A tryptophan on a strand of the ribosomal silencing factor RsfS, from Bacillota, is the landmark of this site: all three CDR loops of the starting nanobody touch it. Every structure and binding change described here is a computational prediction, not an observation.

The target sequence is: MWMSELLQVVVNAVDDKKANQILVLDMHEVNPWIDYFVVCDAQSLRQVHAIADNAVEQAEKAGFYVDHVEGGEESDWLLVDCGSVVVHVFSADARQVYQLERLWADKIVKR

The starting nanobody is: QVQLQESGGGLVQAGGSLRLSCAASGNIRSLRILGWYRQAPGKEREFVAAIFRVGIPFYADSVKGRFTISRDNAKNTVYLQMNSLKPEDTAVYYCASLPRKYWGQGTQVTVSS

This is the structural model for those sequences.
């Protein structure tokens, strides 16, 4: 299955910053506006921010619009809204709390 | 600035149901995720359920299958339908934006055995 350019850019961006457990959820059948969630975690808040920052930077360099980033300087969860692709960068602990991918395990895309 | 107002709490017998509401006001167009946390006496506040503006829900394991979160964007209101309630669900339930920017004042839910 061909992956969108935006999805590839974002996945590569989080991987470049050594994000852990990168998962892609295919959300096409779940809602009409978001195509993919990208979910990952990191061990420190500094790395969480570095991953999110790089996702923004690489998406914009590739010509895609980034709508906003949600979360604060001390946040253990940053949300990067790239429109059809939404990136969730968690601390390892926060990922276990929210288990965002648990409900949608059948939507996990093989890389 | 966003304001969140909870309602619908109360006393209910184990096995019963309650529906909580959270009305959002202010600059609500930026609220992509709204949800619920709860805090029992002597425990830390814990995540319960949340829903994206686009209708995608997610849940803590302890409530999955028993609680359903829904959202009416026209009314700027999020609902938590709580079924098969257990005494362990007794807590103050807080509406919140996620990631944790704004909090409501909380509504008490008490489940008697």
């Amino acid at each position: 299955m061909w992956m969108s350019e935006l999805l590839q850019v974002v996945v590569n961006a989080v991987d470049d910053k050594k994000a852990n457990q990168i998962l892609v959820l295919d959300m096409h059948e779940v809602n009409p506006w978001i195509d993919y969630f990208v979910v990952c975690d990191a061990q420190s808040l500094r790395q969480v921010h570095a991953i999110a920052d790089n996702a923004v930077e690489q998406a914009e360099k590739a010509g895609f619009y980034v709508d906003h980033v949600e979360g604060g300087e001390e946040s253990d969860w940053l949300l990067v809204d790239c429109g059809s692709v939404v990136v969730h960068v968690f601390s390892a602990d926060a990922r276990q709390v929210y288990q965002l991918e648990r409900l949608w395990a059948d939507k996990i895309v093989k890389r | 600035q966003v304001q969140l107002q909870e309602s619908g709490g109360g006393l209910v017998q184990a096995g019963g149901s309650l529906r909580l509401s959270c009305a959002a006001s202010g600059n609500i167009r930026s609220l992509r995720i709204l949800g619920w946390y709860r805090q029992a006496p002597g425990k830390e506040r814990e995540f319960v359920a949340a829903i994206f503006r686009v209708g995608i829900p997610f849940y803590a394991d302890s409530v999955k299958g028993r609680f359903t979160i829904s959202r009416d964007n026209a009314k700027n209101t999020v609902y938590l339908q709580m079924n098969s309630l257990k005494p362990e669900d007794t807590a103050v339930y807080y509406c919140a934006s996620l990631p944790r920017k704004y909090w409501g004042q909380g509504t008490q839910v008490t489940v008697s055995s």

Numbering runs sequentially along each chain, without an antibody scheme. The tryptophan is target W77, met by binder I33, F58, L98 and P99. Binder CDR2 also covers a hydrophobic patch that includes target F37, L100 and W104, while framework Y37 and F47 meet target Y98. Each round edits the incumbent, the best design so far.

Round 1 pairs R32N with I56D. Binder R32, in CDR1, forms salt bridges with target D67 and D81 and lies against H68; binder I56, in CDR2, nestles among target M27, V30, N31, F37 and W104. Carrying both edits, the modelled complex appears less stable than the incumbent, and they are dropped. N32 has no lasting contact and D56 keeps only target W104, although binder R100 gains a salt bridge to target D76. Lost charge pairing and lost hydrophobic packing are both plausible costs, and this round cannot separate them.

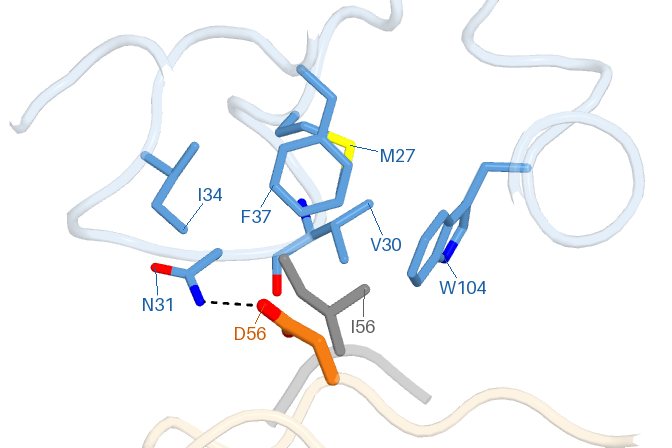
I56D is shown with the old side chain in gray, the new one in orange, and target M27, V30, N31, I34, F37 and W104 in blue. The close-ups each come from a single predicted structure, whose polar contacts are dashed; the description keeps to bonds found in a majority of the models.

Round 2 makes F52D in CDR2, where the phenyl ring rests against target F37, H88 and L100. The variant shows a large loss of predicted affinity and is set aside. It cannot be placed reliably on the target, so there are no new contacts to read. Trading a ring for a charge beside hydrophobic residues may be costly, at least in this sequence background.

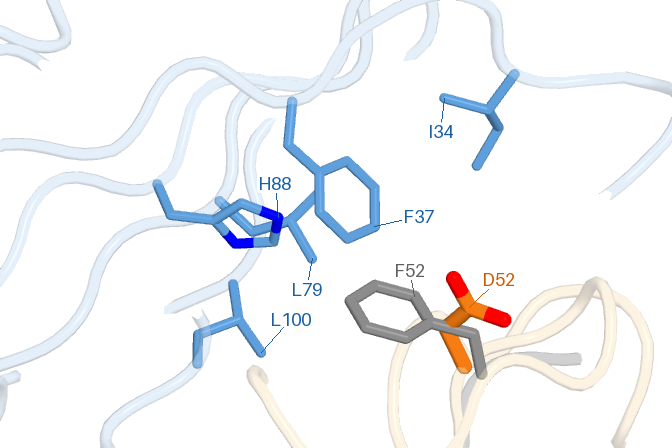
F52D is overlaid on the earlier pose, with target I34, F37, L79, H88 and L100.

Round 3 tries S30T, at a CDR1 serine that only grazes target E70. With this edit built in, the target is expected to find the binder an essentially unchanged partner, so the incumbent stays. T30 grazes the same glutamate, suggesting that the added methyl has little to engage in this pose.

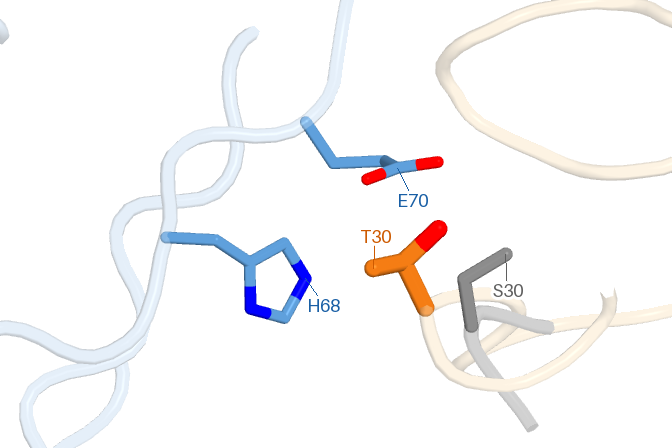
S30T is shown near target H68 and E70.

Round 4 makes P57T, replacing a CDR2 proline that leans on target W104. The model suggests that the edit severely hinders recognition of the target, and proline stays. No dependable pose emerges. Proline may both fit the indole face and restrain the loop backbone in a way threonine cannot.

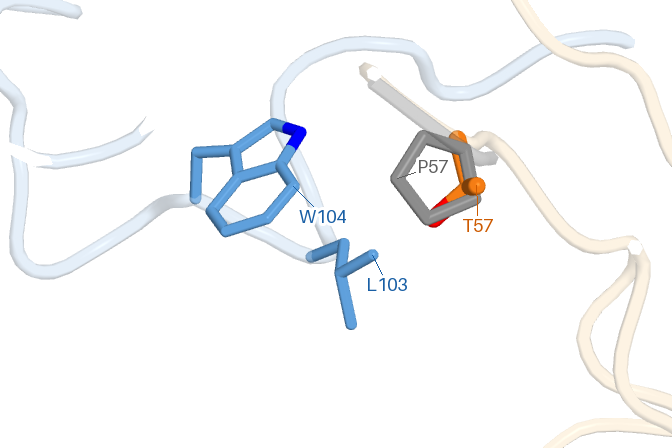
P57T is overlaid on the earlier pose, beside target L103 and W104.

Round 5 turns to CDR3 with P99A. This proline sits against target E70, G71 and W77. Predicted binding moves sharply downward, and the edit is discarded. The variant's placement is uncertain, but alanine plausibly gives up both ring packing and backbone rigidity.

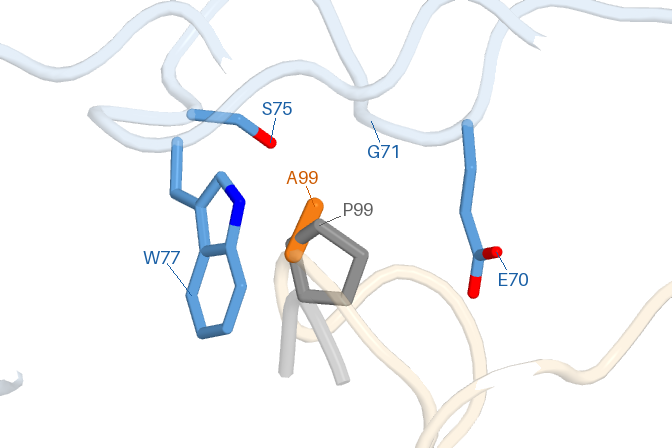
P99A is shown with target E70, G71, S75 and W77.

Round 6 tests P57R, at the binder proline that meets target W104. With arginine there, the computed complex appears far less stable than the incumbent, which stands. The model settles on no clear arrangement. Since a short polar residue and a long charged one both fare badly, losing proline is the likely common cause.

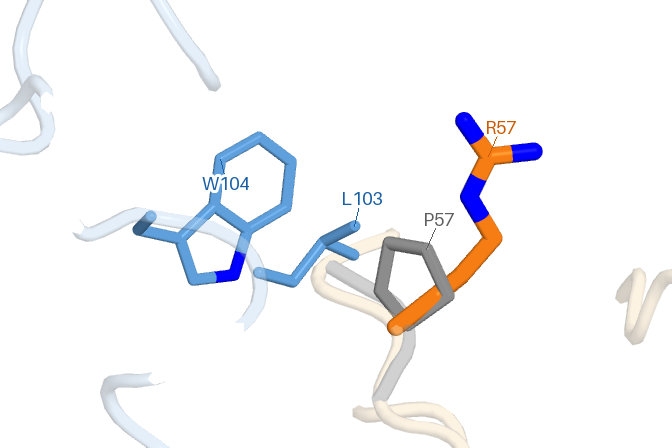
P57R is overlaid on the earlier pose, beside target L103 and W104.

Round 7 makes V54T, at a CDR2 valine touching target W33 and I34. Predicted affinity is roughly at parity, and valine is retained. T54 only brushes target N31. Elsewhere, binder R29 takes over the salt bridge to target D67 from binder R32 and meets target H68; binder F52 trades target H88 for W104; and binder I56 loses target M27. These shifts may offset one another.

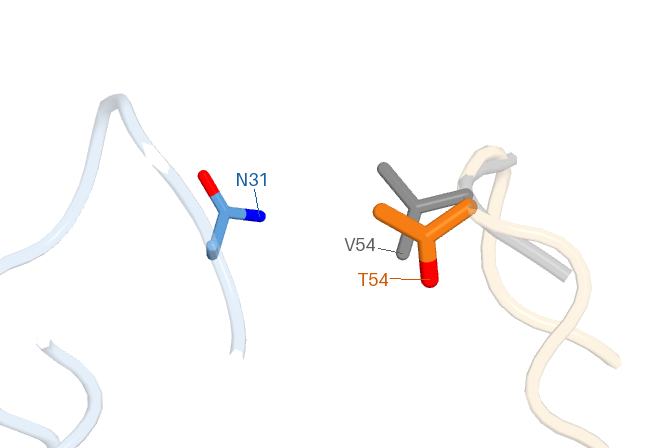
V54T is shown near target N31, with the old binder laid onto the new pose.

Round 8 tries P99V, at the binder proline lying on target E70, G71 and W77. If valine is installed, the target is predicted to find the binder a much looser partner, so the edit is dropped. No trustworthy pose is available. Valine is hydrophobic and close to proline in size, which suggests that those properties alone are not enough.

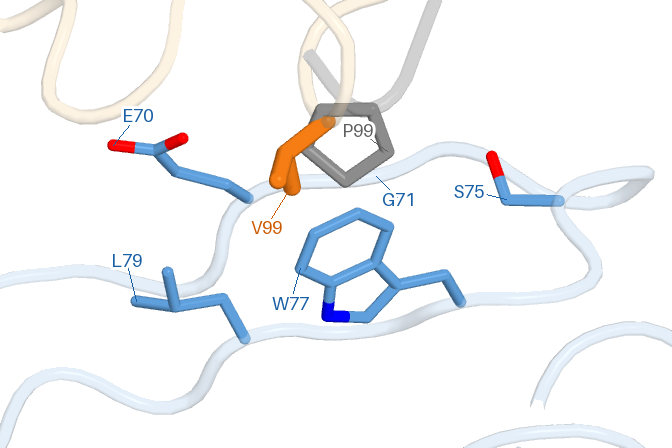
P99V is shown with target E70, G71, S75, W77 and L79.

Round 9 combines L98S and P99R in CDR3. Binder L98 contacts target W77 and Y98, and binder P99 contacts target E70, G71 and W77. The model suggests that the pair greatly impairs recognition, and neither edit is kept. The binding geometry is unresolved. Losing proline could be sufficient explanation, so the cost of L98S remains unknown.

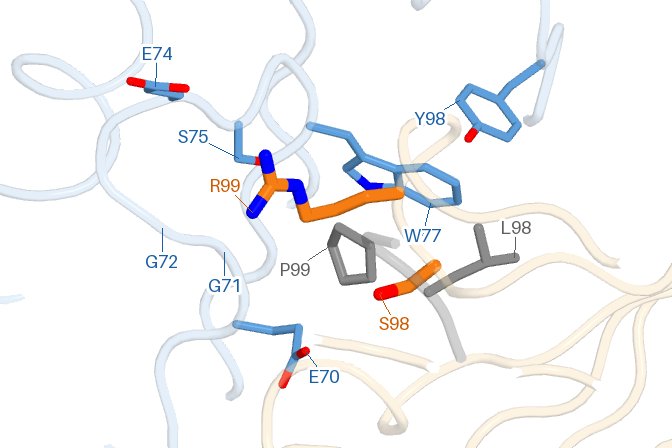
L98S and P99R are shown with target E70, G71, G72, E74, S75, W77 and Y98.

Round 10 makes P99K, putting a positive charge where the binder proline meets target E70, G71 and W77. The direction of predicted binding is steeply downward, and the incumbent holds. Again no reliable pose forms. Any attraction to the glutamate apparently cannot replace the shape and stiffness of proline.

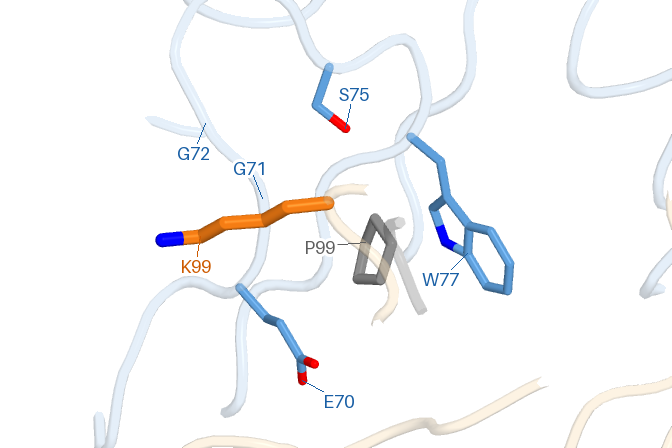
P99K is shown with target E70, G71, G72, S75 and W77.

Round 11 makes Y59F, removing the hydroxyl from a CDR2 ring that rests on target L103. Carrying this edit, the modelled complex appears more stable, and the variant becomes the incumbent. F59 keeps the leucine contact, and binder P57 gains a backbone hydrogen bond to target W104. The ring seems sufficient for this nonpolar neighbour, and shedding the hydroxyl may let the loop settle more favorably.

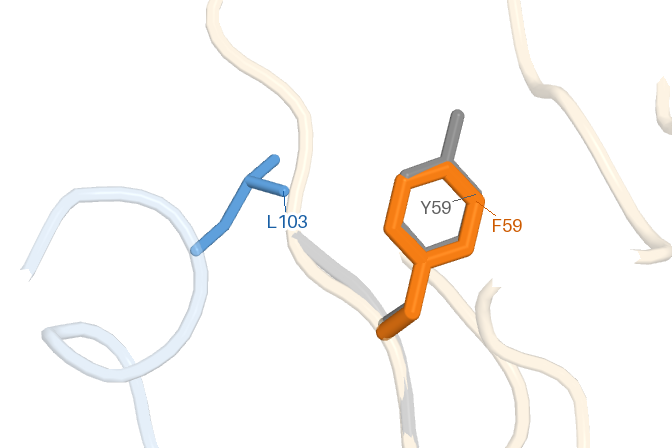
Y59F is shown beside target L103.

Round 12 pairs F52D with R100S. Binder F52 entered the run against target F37, H88 and L100, while binder R100, in CDR3, skims target E70, G71 and G72. The variant gains predicted affinity, and both edits join Y59F in the incumbent. D52 only brushes target F37, and S100 only brushes target E70. In CDR1, binder S30 gains a backbone hydrogen bond to target H68; binder R32 gains one to target E70 and reaches V86, but loses its salt bridge to D67. The binder may be reseating in a way that favors CDR1. F52D alone fared badly in the starting design, so context evidently matters, and neither edit can claim the gain by itself.

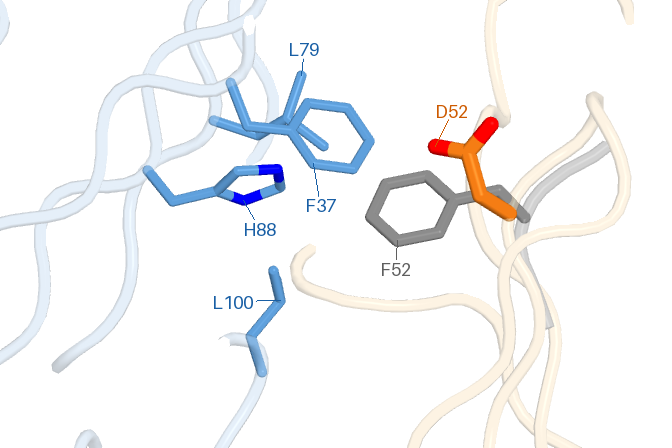
F52D is shown with target F37, L79, H88 and L100.

Round 13 tries S100K, at the new binder serine that lightly touches target E70. With lysine there, the target is expected to find the binder a looser partner, so serine stays. K100 merely skims target E70 and G71, while binder R53 gains a salt bridge to target D81. The contacts do not explain the decline.

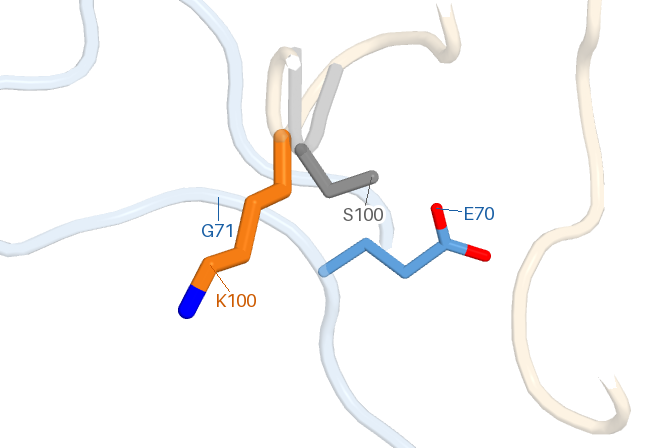
S100K is shown near target E70 and G71.

Round 14 makes I56M, where the binder isoleucine now touches target M27, V30, F37 and W104. The model suggests that the edit enhances recognition, and it is carried forward. M56 keeps target M27, F37 and W104 and exchanges V30 for L100. Binder R32 also picks up target I34, while binder V54 loses target W33. Unbranched and flexible, methionine probably follows the contours of this patch better while remaining hydrophobic, unlike the aspartate tried earlier.

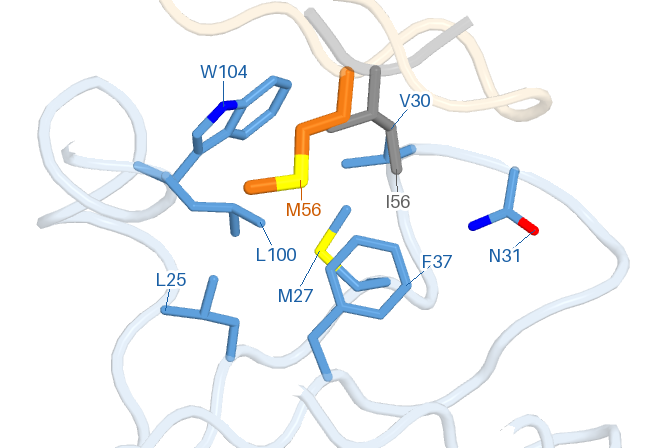
I56M is shown among target L25, M27, V30, N31, F37, L100 and W104.

Round 15 makes S100R, restoring the original residue where the binder serine grazes target E70 and G71. Predicted binding falls a long way, and the edit is rejected. The variant has no well-defined pose. Arginine is compatible with the starting design, but both variants combining binder D52 and R100 fare very badly. Together with the lysine result, this suggests that a long cation here is unfavorable once D52 is present.

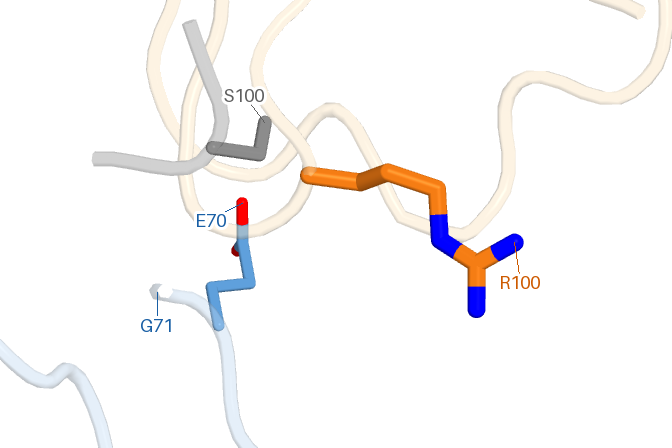
S100R is overlaid on the earlier pose, near target E70 and G71.

Round 16 revisits S30T, with the binder serine now resting on target H68 and sharing a backbone hydrogen bond with it. Carrying threonine, the computed complex appears more stable than the incumbent, and the edit is kept. T30 preserves both interactions, and binder R29 gains a salt bridge to target D67. The branched side chain may steady CDR1 now that it lies against this target strand, which could explain why the same edit was neutral in round 3.

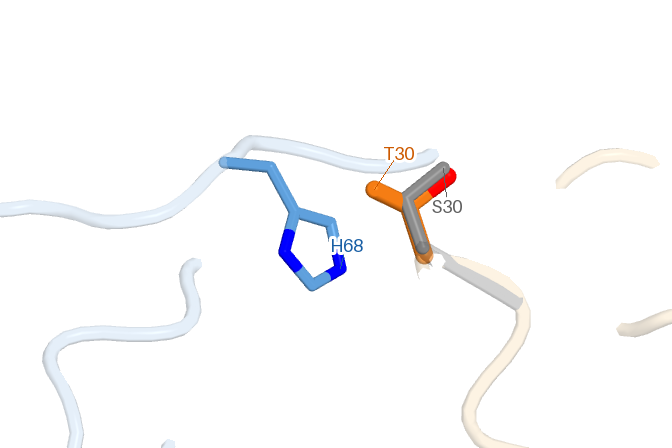
S30T is shown beside target H68.

The best design overall comes from round 16. It carries S30T, F52D, I56M, Y59F and R100S, has a confidently modelled interface, and is predicted to bind far better than the start.

Its sequence is: QVQLQESGGGLVQAGGSLRLSCAASGNIRTLRILGWYRQAPGKEREFVAAIDRVGMPFFADSVKGRFTISRDNAKNTVYLQMNSLKPEDTAVYYCASLPSKYWGQGTQVTVSS

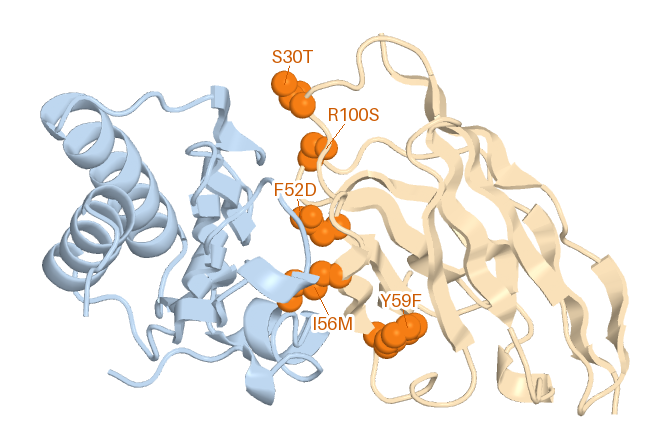
The whole final complex is shown with the target in pale blue, the binder in pale orange, and side chains that differ from the start as orange spheres.

The predictions favor a binder that covers the target's aromatic residues with nonpolar side chains. Binder I33, F58, L98 and P99 surround target W77, and binder Y37 and F47 engage target Y98, although of these only P99 is tested alone. On the patch around target F37, L103 and W104, the preferred binder residues are a flexible hydrophobe at 56, proline at 57 and phenylalanine at 59.

Polar contacts complete the modelled interface. Binder R29 and R32 pair with target D67 and D81, binder T30 and R32 make backbone hydrogen bonds with target H68 and E70, and binder D61 pairs with target R102. Binder K64 lies near that same arginine, a possible repulsion that remains untested.

The predictions argue against replacing binder P57 or P99, and against removing the charge at 32 together with the hydrophobe at 56. They favor aspartate at binder 52 only alongside a small serine at 100, so those two are best kept together, with lysine and arginine avoided at 100 in that setting.